Client: The target is a DUF2158 domain-containing protein, with this sequence: MSFEPGDTVQLKSGGPLMTVEQVGKAAMTGEDTVWCVWFEKVGSRQARQEATFRPTSLEKSSPSYGGSFSVSRA

The starting binder is a nanobody: EVQLVESGGGLVQPGGSLRLSCAASGFTLRSRVMSWVRQAPGKGLEWIGRIQNIVPPDYNPSLQSLVTISRDNSKNTLYLQMNSLRAEDTATYYCARDSPPSDGLDYWGQGTTVTVSS

The predicted pose of the binder on its target:
């Protein structure tokens, strides 16, 4: 599966909805990696979170399963 | 000011165990991807593993049976537990903050030296 910056993704095992910030190779390992960001509510504020994953750990977000989904974009 | 300070290094006998600490300031450890790396004398850098939010720590396969990475978010401190140490584990150990691939590892500590010797 191929990912691009701006894609909406989740871990295949579950977890928060995340946005892909960058795709590339990890500096220390050279492995393909997908750098993700999301926000966590902490009290009345949002805290930015970062993580990186192997592409095989992620799947693109699916807002509806078993039904129709239409994406409208301006 | 981002700072990373490693501690806990020293002399240990083969087969022994040691826990290294990395105290972070200027940012919240829980929100970032953090790595442990090491450099043996006369050798290049070797990645040990990383810890991040929402998934278990991820390790260099050649080291995974010997190391455990953890953190204490209330103390903003990262740990490296090492067991069954061998002479080849003699190195300077660094904690570092990971960045997106285009930026590499952007902040490093000064390191703490571990010597495994009889």
């Amino acid at each position: 599966m191929s990912f691009e910056p701006g894609d909406t993704v989740q871990l295949k095992s579950g977890g928060p909805l995340m946005t892909v910030e960058q795709v590339g190779k990890a500096a220390m390992t050279g492995e393909d990696t997908v750098w993700c960001v999301w926000f966590e509510k902490v009290g009345s504020r949002q805290a930015r979170q970062e993580a990186t994953f192997r592409p095989t750990s992620l799947e693109k977000s699916s807002p509806s399963y078993g039904g129709s989904f239409s994406v409208s974009r301006a | 000011e981002v700072q990373l300070v490693e501690s806990g290094g020293g002399l240990v006998q083969p087969g022994g165990s040691l826990r290294l600490s990395c105290a972070a300031s200027g940012f919240t450890l829980r929100s970032r991807v953090m790595s442990w790396v090491r450099q043996a004398p006369g050798k290049g850098l070797e990645w040990i593993g990383r810890i991040q939010n929402i998934v278990p720590p991820d390790y260099n396969p050649s080291l995974q049976s010997l190391v455990t990475i953890s953190r204490d978010n209330s103390k903003n401190t990262l740990y490296l537990q090492m067991n069954s140490l061998r002479a080849e584990d003699t190195a300077t150990y660094y904690c570092a903050r990971d960045s997106p691939p285009s930026d590499g590892l952007d902040y490093w500590g000064q390191g703490t030296t571990v010597t495994v010797s009889s």

How does it sit on the target?

Consultant: The structures and binding outcomes discussed here are all computed, not measured. Residues are numbered sequentially along each chain, not by an antibody scheme.

In CDR1, R30 and R32 form salt bridges with target E40 and E50, respectively. S31 hydrogen-bonds to target Q49 and pairs backbones with E50, while V33 rests against target W35 and A51. In CDR2, R50 and Q52 meet target T52, N53 meets target W38 and Q49, and I54 and V55 cover a hydrophobic patch. CDR3 lies over target Q22 and W35, and framework residues L45 and W47 lean on target M28.

Client: What does V55->M do? That CDR2 valine sits against target L11 and F53.

Consultant: Predicted affinity falls sharply, and the nanobody can no longer be placed with confidence. Methionine is also hydrophobic, but its longer, flexible chain may not fit where a compact valine does. The start remains the incumbent, the best design so far.

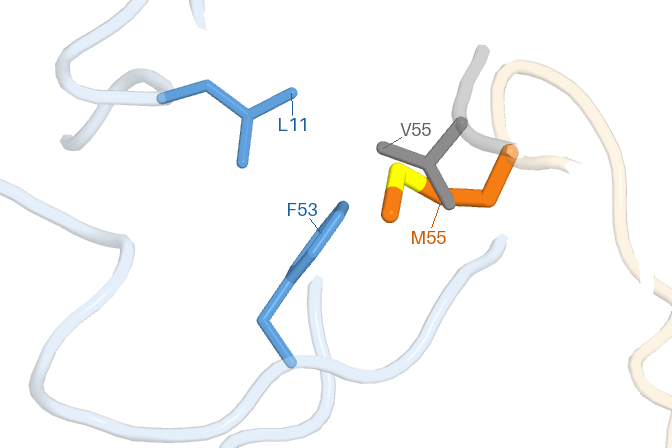
V55->M beside target L11 and F53, with the old side chain gray, the new one orange and target residues blue. The close-ups each come from a single predicted structure, whose polar contacts are dashed; some don't hold up in repeat predictions, and the text doesn't count them.

Client: And D58->E? This CDR2 aspartate has no consistent partner on the target.

Consultant: The substitution is predicted to boost binding, and this variant becomes the incumbent. E58 forms a salt bridge with target R54. The extra methylene probably brings the same negative charge within reach of the arginine.

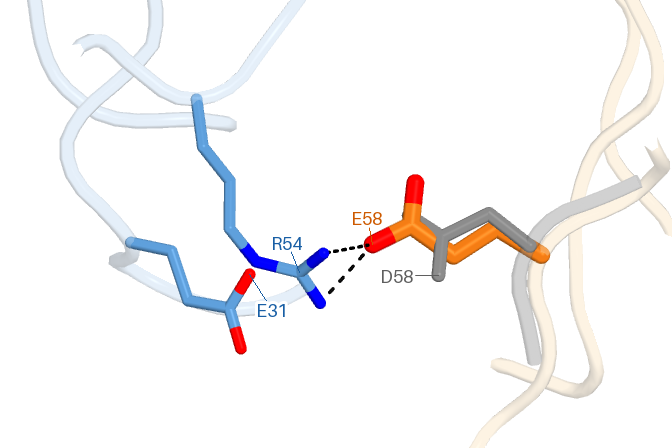
D58->E with target E31 and R54.

Client: With E58 in place, what about S31->T in CDR1? The serine hydrogen-bonds to target Q49 and the backbone of E50.

Consultant: Predicted binding is greatly reduced, and no reliable pose emerges. Threonine keeps a hydroxyl but adds a methyl, and there may be little room for extra bulk where the two backbones meet. Serine stays.

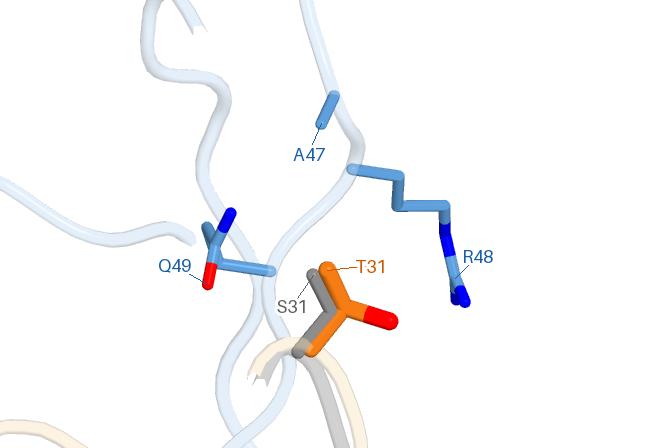
S31->T near target A47, R48 and Q49.

Client: D98 in CDR3 lies against target W35. How does D98->A fare?

Consultant: It is expected to reduce affinity, so it is dropped. Alanine still touches W35, and binder D103 gains contact with target A26. However, the E58 salt bridge disappears, binder V37 loses target M28, and binder P100 loses target Q22. The aspartate may help set the loop's position, with consequences across the interface.

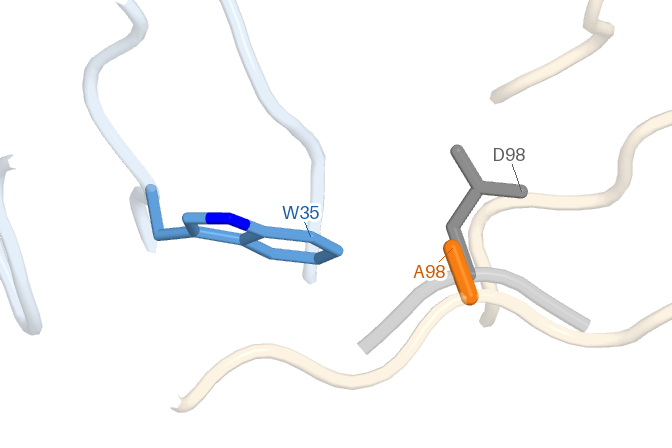
D98->A beside target W35.

Client: What happens with G104->L, where the CDR3 glycine only grazes target A27?

Consultant: Predicted affinity falls steeply, leaving no dependable picture of the complex. The loop may need glycine's backbone freedom, or simply lack space for leucine. Glycine is kept.

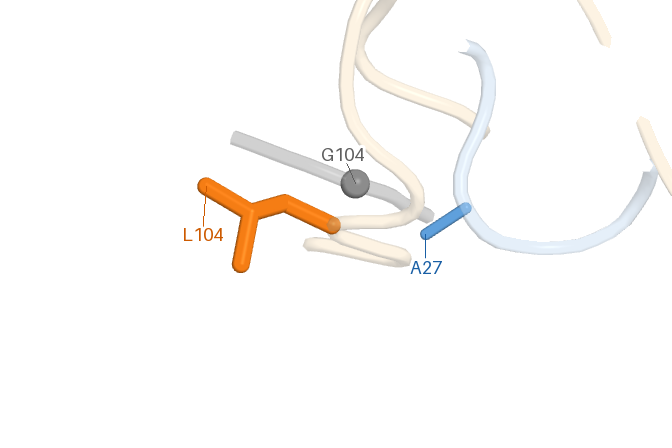
G104->L next to target A27.

Client: In the incumbent, P101 of CDR3 nestles against target Q22, G24 and W35. What about P101->A?

Consultant: This is predicted to diminish binding severely, and the pose becomes uncertain. Proline's ring both restrains the backbone and offers a compact surface that suits tryptophan. Alanine probably gives up both advantages, and it is set aside.

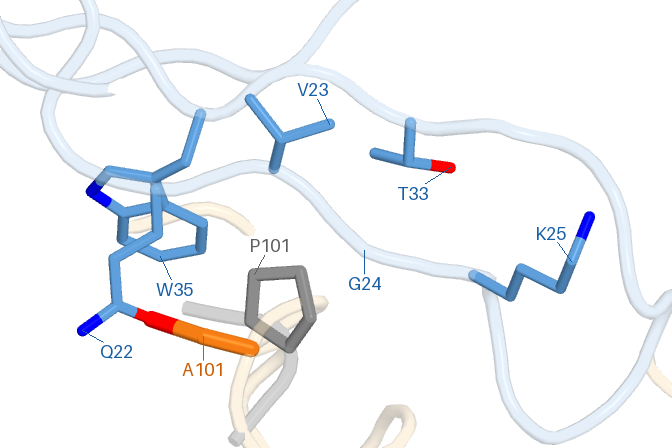
P101->A among target Q22, V23, G24, K25, T33 and W35.

Client: And P101->F, replacing the same proline with an aromatic residue?

Consultant: Predicted binding is again much reduced. F101 contacts target E21 in place of proline's partners. Binder S102 loses its hydrogen bonds to target Q22 and binder V37 leaves target M28, although binder Q52 gains packing against target T52. Together, the two trials suggest a site fitted to proline's shape, and P101 stays.

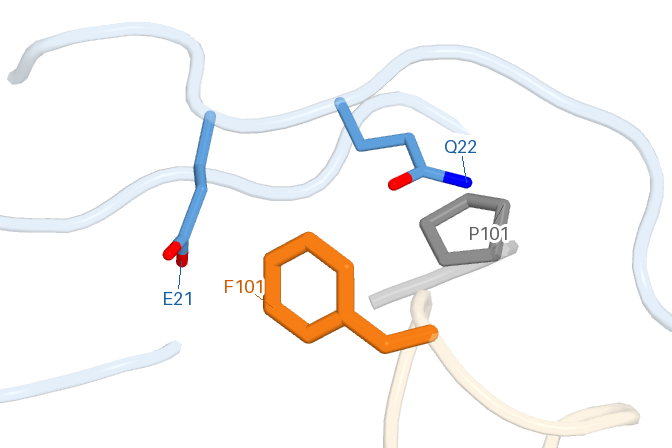
P101->F near target E21 and Q22, with the old binder laid onto the new pose.

Client: I54 in CDR2 touches target L11, P16, W38 and F53. What does I54->S do?

Consultant: It is expected to reduce affinity substantially, and no convincing bound arrangement appears. A small polar serine probably cannot cover this hydrophobic patch as isoleucine does. The incumbent stands.

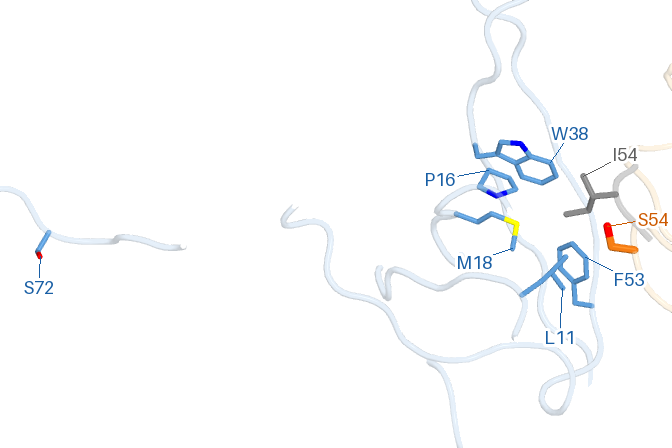
I54->S with target L11, P16, M18, W38, F53 and S72.

Client: How about S99->T? That CDR3 serine just brushes target W35.

Consultant: Predicted affinity falls, so serine remains. Threonine touches W35 just as lightly. Binder V33 and Q52 gain packing against target T52, but binder S102 loses its backbone hydrogen bond to target Q22. The branched side chain may nudge CDR3 out of alignment.

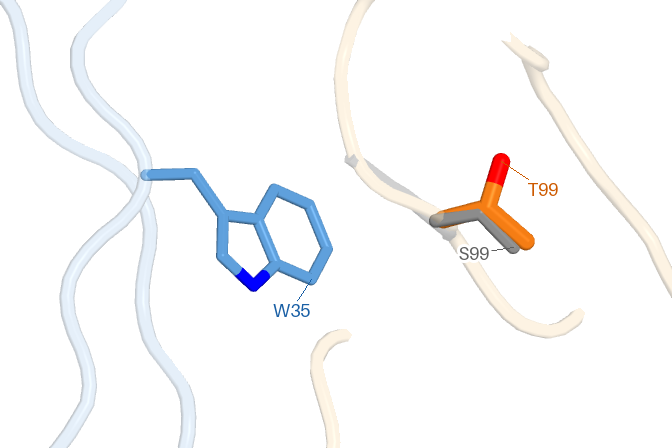
S99->T beside target W35.

Client: V33 in CDR1 rests on target W35 and A51. What comes of V33->I?

Consultant: Predicted binding is heavily reduced, with no trustworthy placement of the nanobody. Isoleucine is only one carbon larger, which suggests that valine already fills the available space. Valine is retained.

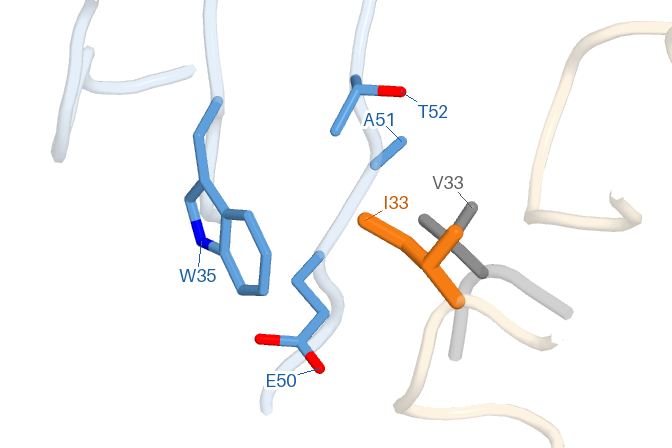
V33->I among target W35, E50, A51 and T52.

Client: What about P100->I in CDR3? This proline lies against target Q22 and W35.

Consultant: The substitution is predicted to diminish binding and is not kept. I100 contacts W35 but not Q22. Binder V33 and D98 both lose their packing on target W35, and binder P101 loses target G24. Bulk here may crowd neighbouring residues away from the surface.

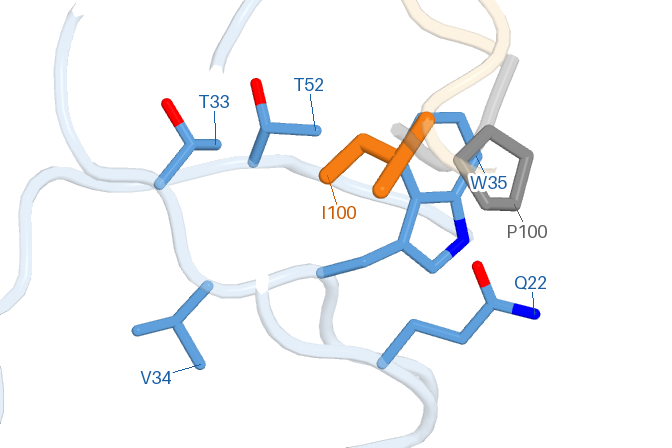
P100->I with target Q22, T33, V34, W35 and T52.

Client: R32 in CDR1 lies along target E50 and forms a salt bridge with it. And R32->Y?

Consultant: Predicted affinity falls a long way, and the binding mode is left unresolved. Tyrosine has no positive charge to pair with the glutamate, which is the likeliest explanation, though its rigid ring may also fit poorly. Arginine stays.

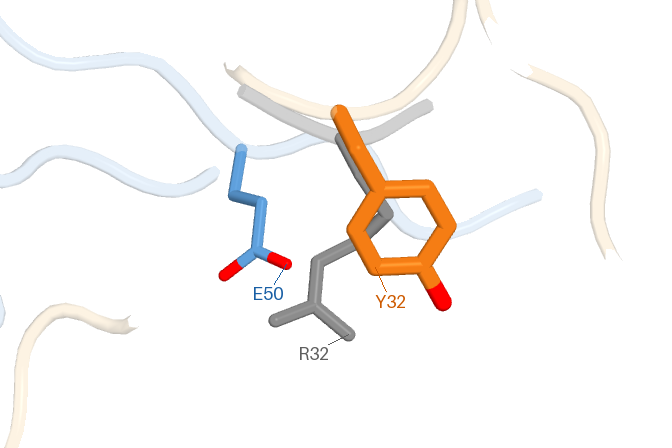
R32->Y next to target E50.

Client: N53 in CDR2 touches target W38 and hydrogen-bonds to target Q49. How does N53->T do?

Consultant: It is expected to reduce affinity greatly, and it yields no reliable pose. Threonine branches near the backbone and lacks an amide, so it may be unable to reach Q49 while lying against W38. The incumbent is kept.

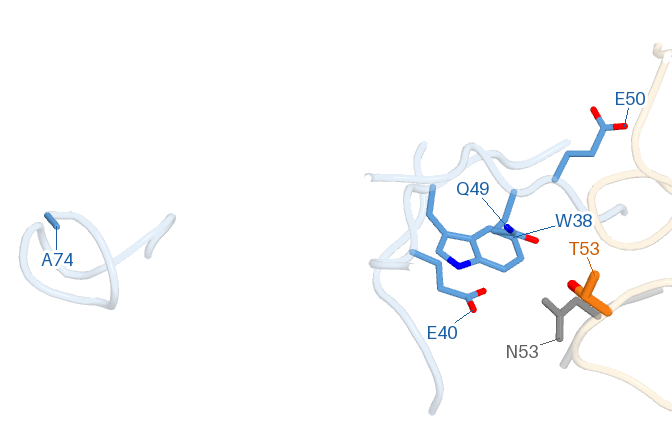
N53->T near target W38, E40, Q49, E50 and A74.

Client: What about N53->Q, starting from those same contacts?

Consultant: Predicted affinity rises, and Q53 joins E58 in the incumbent. Glutamine keeps both the W38 contact and the Q49 hydrogen bond, while binder I54 loses its packing on target F53. The contacts alone do not explain the gain. Perhaps the longer side chain presents its amide with less strain.

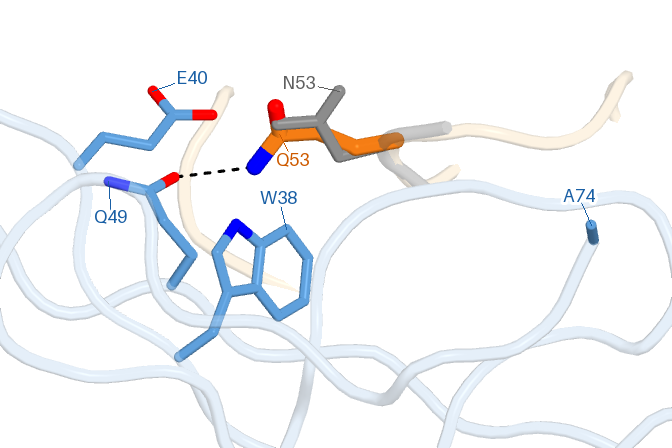
N53->Q near target W38, E40, Q49 and A74.

Client: On that background, what does P100->G do to the proline touching target Q22 and W35?

Consultant: Predicted binding is greatly improved, and G100 is carried forward. Glycine itself only skims those two residues, but its neighbours gain. The backbone of binder S99 hydrogen-bonds to target Q22, binder P101 reaches target T33, and binder L105 reaches target A27. Binder I54 does lose target L11. A small, flexible residue probably lets CDR3 settle closer, which also fits the result with bulky isoleucine.

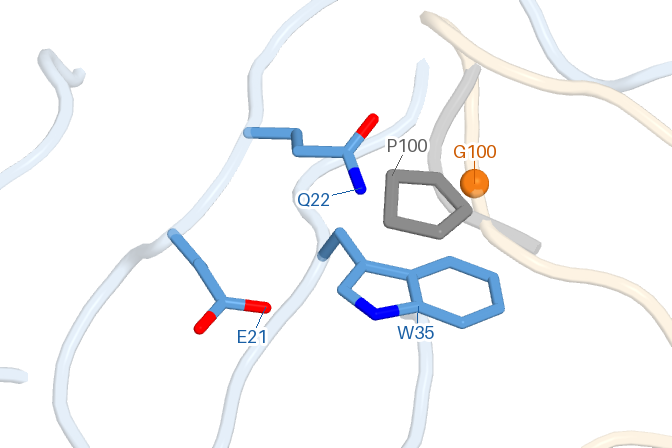
P100->G with target E21, Q22 and W35.

Client: What of S31->L, at the CDR1 serine that bonds to target Q49 and the E50 backbone?

Consultant: Predicted binding is reduced, so serine stays. Leucine makes only glancing contact with target R48, Q49 and E50, without either hydrogen bond. Binder V33 gains a backbone hydrogen bond to target E50 but loses target A51. The salt bridge from binder R30 to target E40 also goes, as does the packing of binder Q53 on target W38. As with threonine, extra bulk probably disturbs a close fit, though why leucine costs less is unclear.

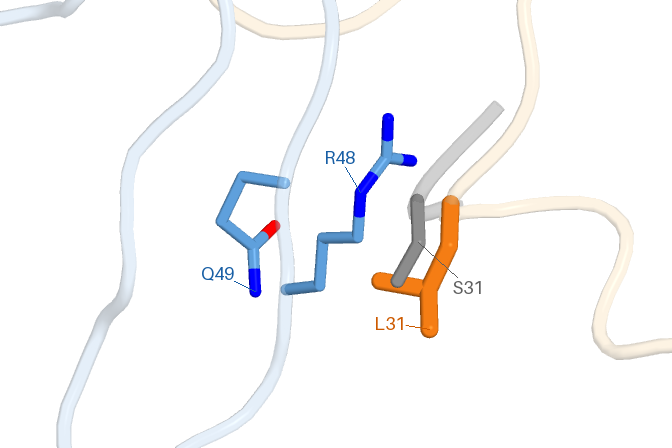
S31->L beside target R48 and Q49.

Client: In the incumbent, R50 of CDR2 only lightly touches target A26, E31 and T52. What about R50->N?

Consultant: It is predicted to diminish binding sharply, and arginine is retained. N50 has no lasting contact with the target. Binder L105 loses target A27, while binder V33, V37 and I54 gain contacts with target T52, M28 and L11, respectively. These shifts do not account for so large a drop. One possibility is that arginine's charge attracts target E31 even without a stable salt bridge.

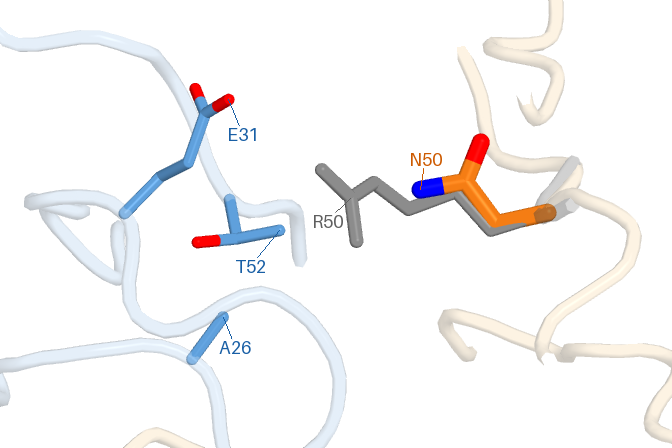
R50->N with target A26, E31 and T52.

Client: Which design comes out best overall?

Consultant: The one carrying D58->E + N53->Q + P100->G. Its predicted binding is much improved over the start, and its interface is modelled with confidence.

Its sequence is: EVQLVESGGGLVQPGGSLRLSCAASGFTLRSRVMSWVRQAPGKGLEWIGRIQQIVPPEYNPSLQSLVTISRDNSKNTLYLQMNSLRAEDTATYYCARDSGPSDGLDYWGQGTTVTVSS

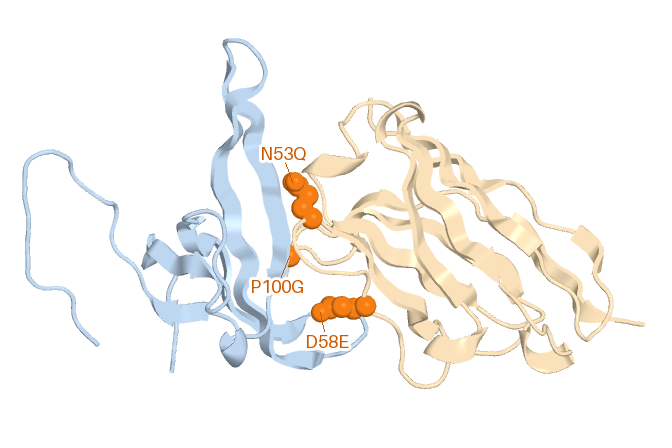
The whole final complex, with the target pale blue, the binder pale orange and the substitutions at positions 58, 53 and 100 as orange spheres.

Client: So what does this target want from a binder?

Consultant: In CDR1, the predictions favor a small serine at 31 beside target Q49, a positive arginine at 32 for target E50, and a compact valine at 33 against target W35 and A51.

In CDR2, they favor arginine at 50, despite its light contacts, and a long amide at 53 for target W38 and Q49. Branched hydrophobic residues at 54 and 55 suit the patch around target F53, and the acid at 58 does best when long enough to reach target R54.

In CDR3, they favor flexible glycine at 100 followed by rigid proline at 101, which covers target Q22 through K25, T33 and W35. Binder S99 and S102 supply hydrogen bonds to target Q22, and D98 and G104 are worth keeping. Binder R30, W47, Q52 and L105 also contact the target, but like S102 they are not varied here.

The predictions argue against adding bulk at binder positions 31, 33, 55, 99, 100 and 104, removing the charged residues at 32, 50 and 98, putting a small polar residue at 54, or replacing P101. Even conservative substitutions deserve care, since one extra carbon raises predicted affinity at 53 and 58 but sharply lowers it at 31 and 33.